# Point mutations in a minibinder against a DUF2000 domain-containing protein

The target was a DUF2000 domain-containing protein from Spirochaetota, represented by the sequence: MKIAIIINEVLPCGLVSNTAAVLGISLGKAFPDIVRESVYDSAGNEFVGITCLNIPILSATGEKLKEIAGKVQQDEEIFSIPFIEVAQRCRDYDSYKECLLKMPPEQVAYSGLALVGPDKKVSRYTGALPLVR

The starting design was a 75-residue minibinder with the sequence: SREAELRAFLDEISRASYRDLPGVYARGLRRFSDSQQAIKLRSVYALNAAKDNPAVVDEVRAALRQSREERERAQ

Co-folded model of the target and the binder:
Amino acid sequence: MKIAIIINEVLPCGLVSNTAAVLGISLGKAFPDIVRESVYDSAGNEFVGITCLNIPILSATGEKLKEIAGKVQQDEEIFSIPFIEVAQRCRDYDSYKECLLKMPPEQVAYSGLALVGPDKKVSRYTGALPLVR
Amino acid sequence: SREAELRAFLDEISRASYRDLPGVYARGLRRFSDSQQAIKLRSVYALNAAKDNPAVVDEVRAALRQSREERERAQ
């Protein structure tokens, strides 16, 4: 199983960080076993568990994000989590729901996309993409 | 609840032996009331559970393909 996060290249640094964090929360809910047990230092101090997976944070154009999102929608071996640009402009979840419901599909813009699936398939969708700088 | 049922099924997939895994997965897929996102989630869990055994991966994929064909005929 491989996870990748793709972020829109036009986002400023603070929104890149926020987008990755929001997608990480949804990933942890869908795949709770990627969060491991607590660990300890030599003095016995507990450090709450984190993911065991390397999650590359990749960069793409908005157009490429939309293309990948469309392709993975048809792939039943890929679980995806979209982060829509309008969500970043809404102050609460109910407003986000209302805005998205009224939105024609061609107006949907992606700030980010998380992909989960077989290693080779996730790599195929993401292999041409650079890491976020 | 439906969320609790999905979670219990994902746990069953994760704990299944290689012998039982394709049958467990196929029975879960025959519940056509699930959303497409739930199908994808179940498929990722099953393929991950099978990942070290190519023959089991092939059986899981065959069950997914059969389920997709059945869903398409029902349209």

The site on the target combined a hydrophobic patch, formed by Met1, Phe31, Ile78, Phe79, Val116 and Gly117, with an acidic loop bearing Asp75, Glu76 and Glu77. The binder laid its third helix across this surface, while its fourth helix met the acidic loop.

All structures and outcomes described here came from computation, and none was measured experimentally. Each variant was built from, and compared with, the best design up to that point, termed the baseline.

## Asn48 to Leu

With Asn48 mutated to Leu in helix 3, the binder ended up with far worse predicted binding. Both side chains rested against target Met1. Elsewhere, binder Lys40 gained a hydrogen bond to the backbone of target Asp75, and binder Leu64 lost contact with target Glu76. The position may prefer a polar group, although these shifts did not clearly explain so large a penalty.

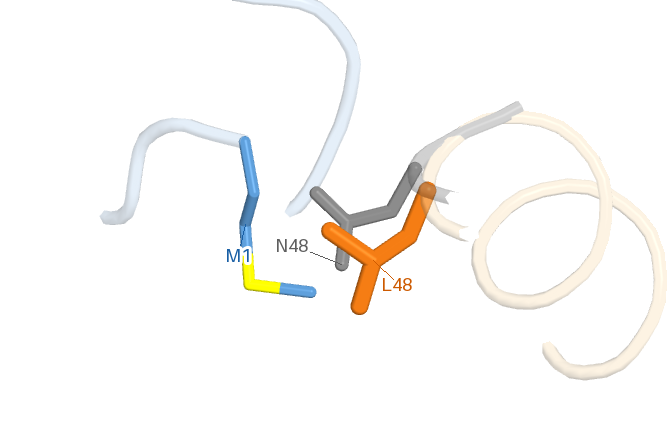
Binder Asn48 to Leu beside target Met1, with the old side chain in gray, the new one in orange and the target in blue. In every panel, a dashed line is a polar contact in that particular model; only those that persist from model to model count as bonds in the text.

## Asn48 to Asp

Benchmarked against the baseline, the Asn48 to Asp variant ranked about equally for predicted binding and was not retained. Aspartate kept the contact with target Met1 and added a hydrogen bond to its backbone. Its resemblance to asparagine in size and polarity probably explained why it was tolerated where leucine was not.

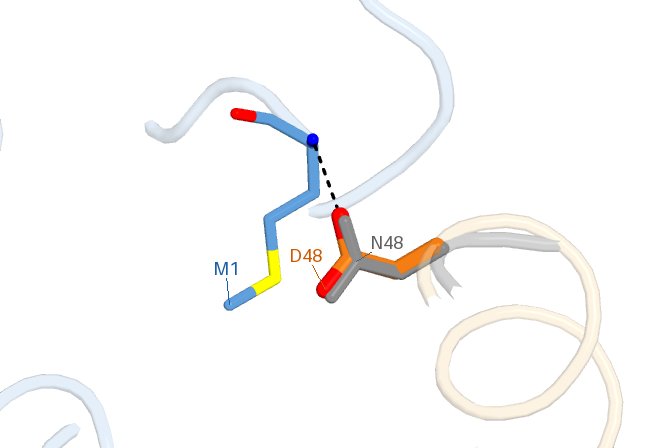
Binder Asn48 to Asp beside target Met1.

## Leu41 to Gln

Mutating Leu41 to Gln in helix 3 had essentially no effect on predicted binding, and the baseline stood. Like leucine, glutamine lay against target Phe31 and Phe79. It added a hydrogen bond to the backbone of target Ala30, and binder Arg7 formed a salt bridge with target Asp33. However, binder Ser43 and Tyr45 lost their hydrogen bonds to the target backbone at Glu76 and Ala30, respectively, so gains and losses may have cancelled.

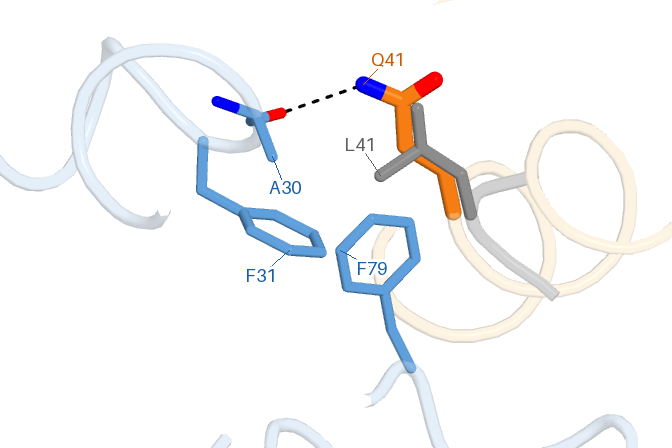
Binder Leu41 to Gln with target Ala30, Phe31 and Phe79.

## Tyr45 to Lys

The Tyr45 to Lys mutant was expected to bind the target far less avidly than the baseline. At this helix 3 position, lysine preserved both the hydrogen bond to the backbone of target Ala30 and the contact with target Phe31, and binder Val44 additionally reached target Ile78. With no contact lost, a plausible explanation was that a flexible, charged chain made a poorer partner for the phenylalanine than an aromatic ring did.

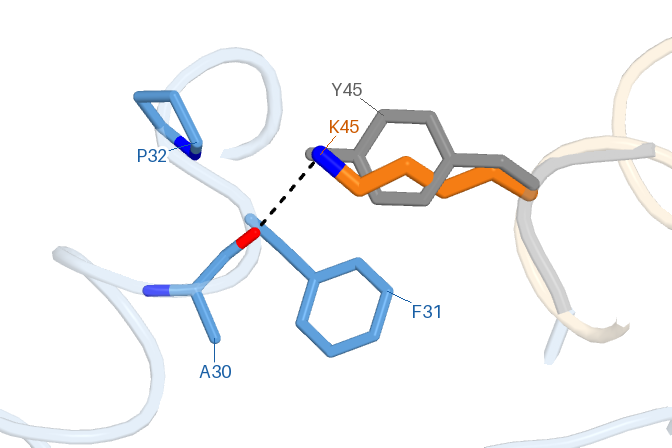
Binder Tyr45 to Lys with target Ala30, Phe31 and Pro32.

## Arg68 to Glu

Relative to the baseline, Arg68 to Glu in helix 4 sharply lowered predicted affinity. The arginine had only grazed target Gln74 and Glu76, and the variant could not be placed reliably on the target. Reversing a charge beside the acidic loop may have turned attraction into repulsion, which can act without close contact.

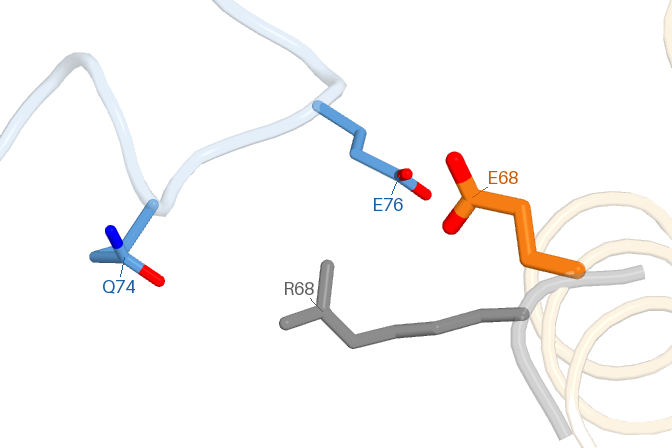
Binder Arg68 to Glu, superimposed on the earlier design's pose, with target Gln74 and Glu76.

## Ser35 to Asp

Under the Ser35 to Asp mutation, predicted binding was better, and the variant became the new baseline. Neither residue at this loop position made a persistent contact with the target, although binder Val44 gained contact with target Ile78. Aspartate just ahead of a helix can stabilize its first turn, so the mutation may have steadied helix 3, but the contacts did not establish a cause.

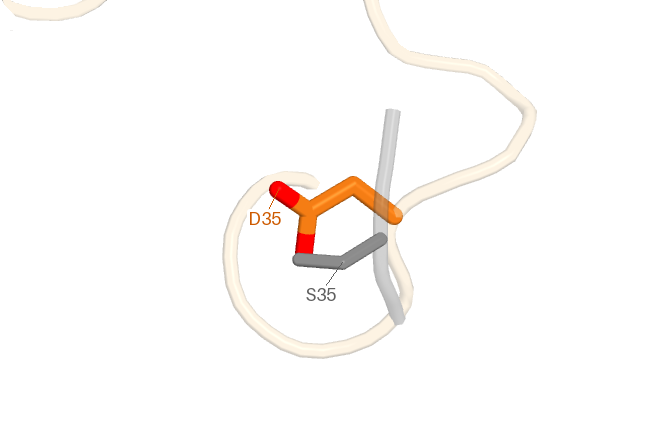
Binder Ser35 to Asp, with no target residue near enough to be drawn.

## Lys40 to Phe

As for Lys40 to Phe in helix 3, the binder was predicted to bind far worse. Lysine had formed hydrogen bonds to the backbone of target Val72 and Gln73 while lying against target Glu76, Ile78 and Phe79. No dependable bound arrangement emerged for the variant. A rigid ring with neither charge nor hydrogen-bond donors presumably could not serve this partly polar site.

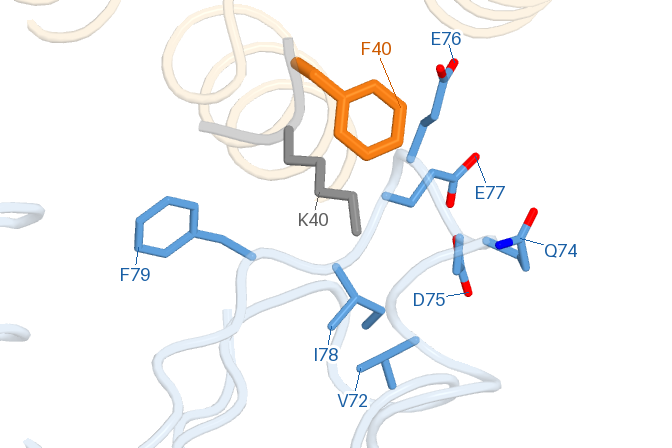
Binder Lys40 to Phe, superimposed on the earlier design's pose, with target residues including Val72, Glu76, Ile78 and Phe79.

## Lys40 to Arg

Compared with the baseline, the Lys40 to Arg variant ranked far lower for predicted binding. Arginine still bonded to the target backbone at Gln73 but exchanged Val72 for Asp75. Binder Val44 lost contact with target Ile78 and Phe79, while binder Gln37 came against the latter. Positive charge alone was therefore insufficient, and the site appeared to require the particular reach and compact tip of lysine.

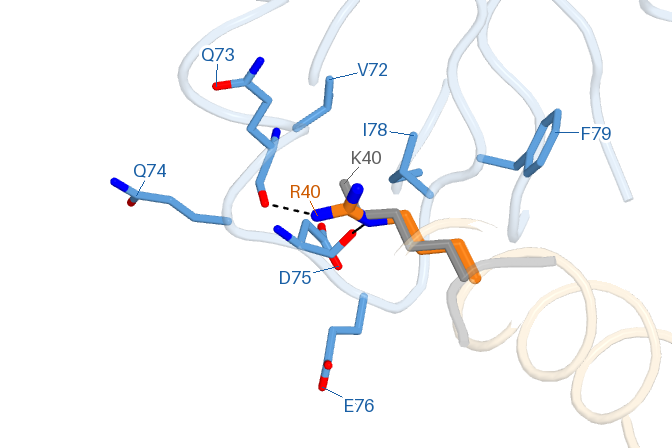
Binder Lys40 to Arg with target residues including Val72, Gln73, Asp75 and Phe79.

## Arg27 to Glu

Arg27 to Glu in helix 2 had no appreciable effect on computed binding and was not carried forward. Neither side chain engaged the target consistently, which probably made the charge reversal tolerable. Binder Val44 lost its contact with target Ile78, suggesting that this contact was not decisive by itself.

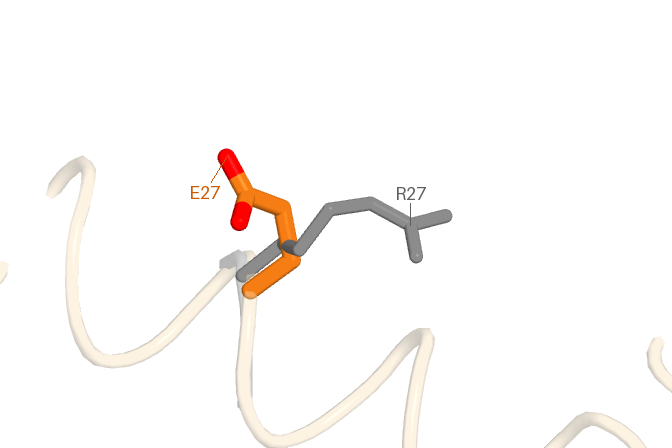
Binder Arg27 to Glu, with no target residue close enough to be shown.

## Val44 to Leu

The Val44 to Leu mutant was predicted to bind much less avidly than the baseline. From helix 3, valine had nestled among target Met1, Phe31, Ile78, Phe79, Val116 and Gly117, whereas the variant had no trustworthy placement. Since both residues are hydrophobic, the likely cause was shape: leucine is longer and branches farther from the backbone, and it may have overfilled the pocket.

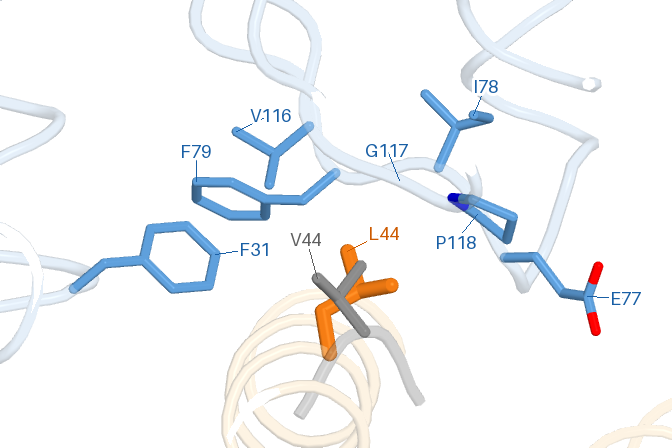
Binder Val44 to Leu with target residues including Phe31, Ile78, Phe79, Val116 and Gly117.

## Gln36 to Arg

Gln36 to Arg, at the start of helix 3, kept predicted affinity near that of the baseline and was not adopted. Glutamine had formed a hydrogen bond to the backbone of target Gln73, whereas arginine merely brushed target Gln73 and Gln74. Either that bond contributed little, or the added positive charge near the acidic loop offset its loss.

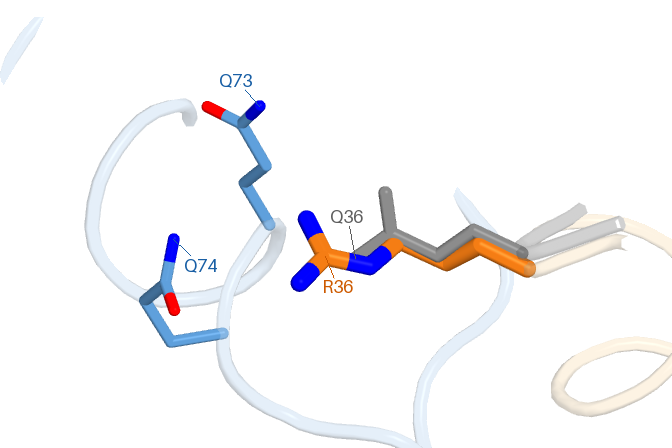
Binder Gln36 to Arg with target Gln73 and Gln74.

## Asn48 to Met

Under Asn48 to Met, modelled binding to the target was worse. In the current baseline, asparagine both touched target Met1 and formed a hydrogen bond to its backbone. Methionine kept the contact and extended to target Phe31 but gave up the bond, and binder Val44 parted from target Ile78 and Gly117. Together with the leucine and aspartate variants, this pointed to a preference for a small polar residue.

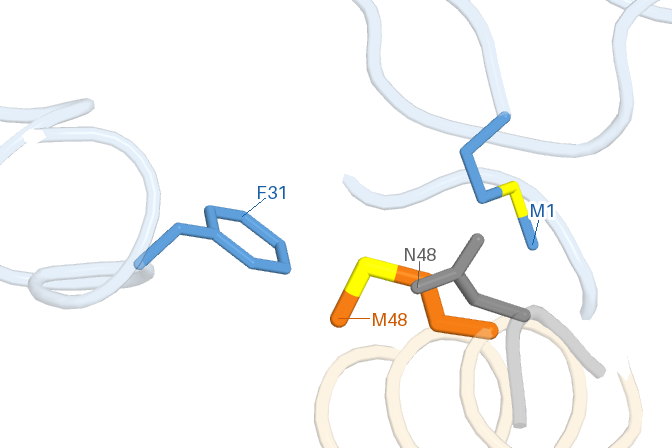
Binder Asn48 to Met with target Met1 and Phe31.

## Arg71 to Glu

With Arg71 mutated to Glu in helix 4, the binder ended up with much poorer predicted binding. Arginine had formed a salt bridge with target Glu76, while glutamate found no lasting partner. Binder Val44 also lost contact with target Ile78. As at binder position 68, the penalty probably arose from replacing a positive charge with a negative one opposite the acidic loop.

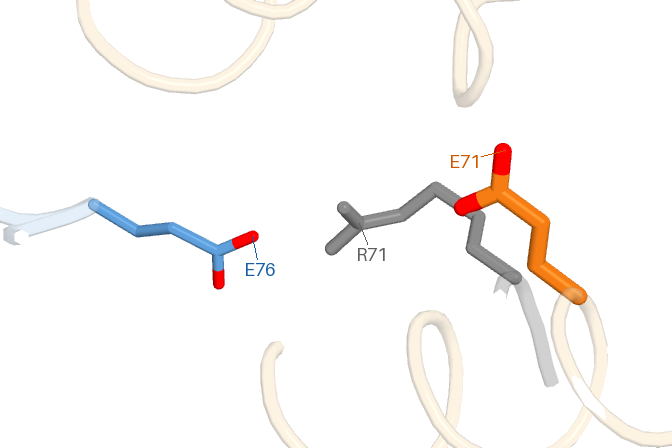
Binder Arg71 to Glu with target Glu76.

## Leu47 to Asp

Set against the baseline, the Leu47 to Asp variant ranked far lower for computed binding. This helix 3 leucine had rested on target Glu77 and Pro118, and the variant's position on the target was uncertain. Aspartate would offer less nonpolar surface and bring a carboxylate close to that glutamate, either of which could have been responsible.

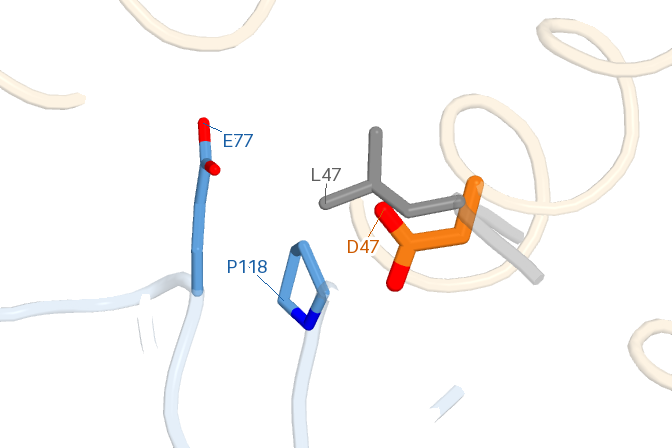
Binder Leu47 to Asp, superimposed on the earlier design's pose, with target Glu77 and Pro118.

## Asp58 to Arg

Asp58 to Arg in helix 4 weakened predicted binding. Neither residue held a stable contact with the target, yet binder Val44 drew away from target Ile78 and Phe79. The effect was presumably indirect, and its mechanism remained unclear. Adding positive charge to helix 4 was thus not favorable everywhere.

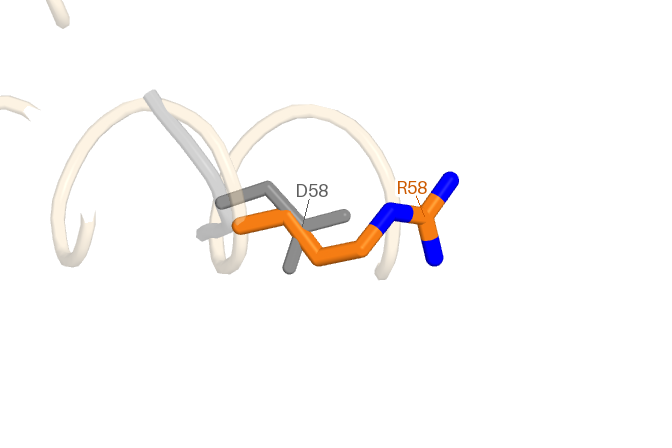
Binder Asp58 to Arg, with no target residue near enough to be drawn.

## Arg42 to Leu

The Arg42 to Leu mutant was expected to bind more avidly than the baseline and replaced it, carrying Asp35 forward as well. Although the position lay in helix 3, neither side chain engaged the target persistently, and the contacts offered no explanation. Leucine may have improved packing within the binder and so supported the helix that carried most of the interface.

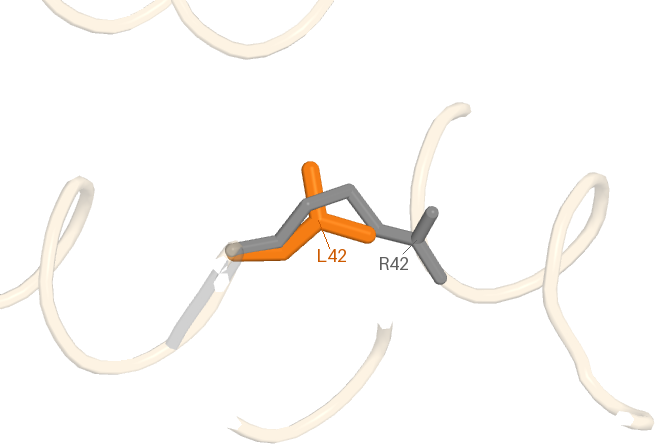
Binder Arg42 to Leu, with no target residue close enough to be shown.

## Leu41 to Tyr

Relative to the new baseline, Leu41 to Tyr lowered predicted affinity. Tyrosine stayed against target Phe31 and Phe79, and also touched target Ala30 and bonded to its backbone. Binder Tyr45 lost its own bond to that alanine, and binder Val44 lost contact with target Ile78. Glutamine had caused the same exchange of hydrogen bonds at no net cost, so the bulk of the ring was a more likely source of the penalty.

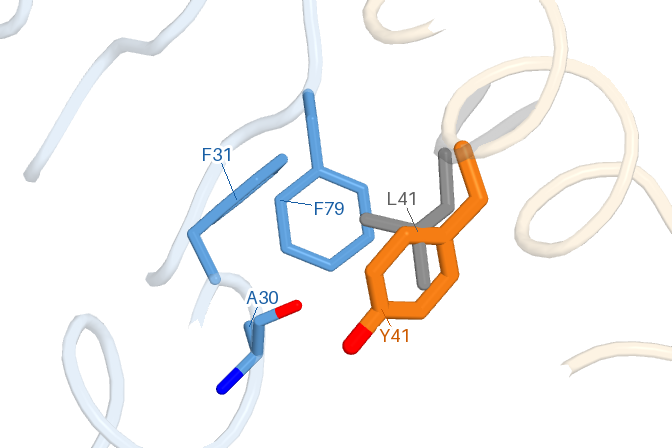
Binder Leu41 to Tyr with target Ala30, Phe31 and Phe79.

## Arg7 to Asp

Under Arg7 to Asp in helix 1, predicted binding was essentially unaffected, and the baseline was kept. Arginine had leaned on target Pro32, whereas aspartate made no sustained contact. This peripheral interaction therefore appeared dispensable.

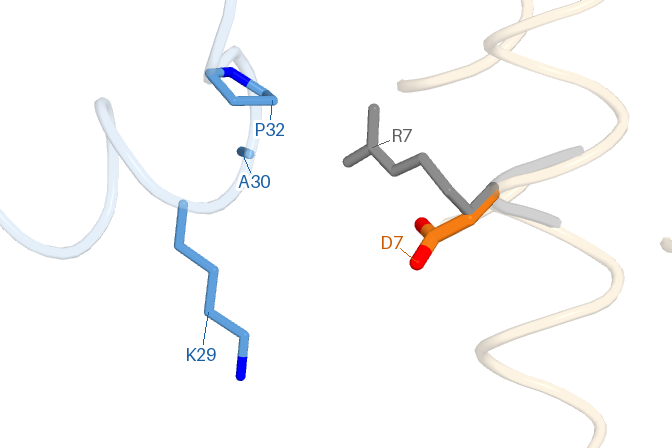
Binder Arg7 to Asp with target Lys29, Ala30 and Pro32.

## The resulting design

The best design overall combined Ser35 to Asp with Arg42 to Leu. It ranked far above the starting design for predicted binding, and its interface was modelled with confidence.

Its sequence was: SREAELRAFLDEISRASYRDLPGVYARGLRRFSDDQQAIKLLSVYALNAAKDNPAVVDEVRAALRQSREERERAQ

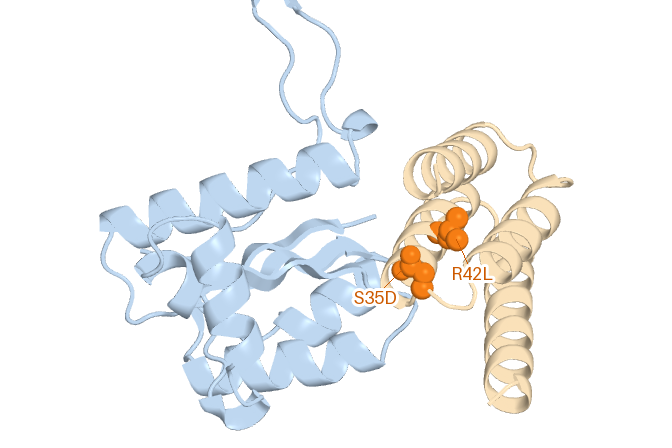
The final complex, with the target in pale blue, the binder in pale orange and the mutated binder side chains, Asp35 and Leu42, as orange spheres.

## What the target asked of a binder

The predictions favored a closely fitted helix 3. Position 40 called for lysine, which reached the backbone of target Val72 and Gln73, and position 44 for a compact valine in the hydrophobic patch. Around these, the preferred binder residues were an aromatic Tyr45 against target Phe31, a nonpolar Leu47 against target Glu77 and Pro118, and a small polar Asn or Asp at position 48 beside target Met1. Binder position 41 accepted a medium-sized Leu or Gln against target Phe31 and Phe79.

On helix 4, the predictions favored positive charge facing the acidic loop. In the final model, binder Arg68 and Arg71 formed salt bridges with target Glu76, and binder Arg61, which was never mutated, paired with target Glu77.

The predictions argued against bulkier residues at binder positions 40, 41 and 44, lysine at 45, hydrophobic residues at 48, acidic residues at 47, 68 and 71, and arginine at 58. Both gains came from positions with no sustained target contact. The favored approach was therefore to preserve the side chains that fitted the site and to seek improvement in the residues around them, as with Asp35 and Leu42.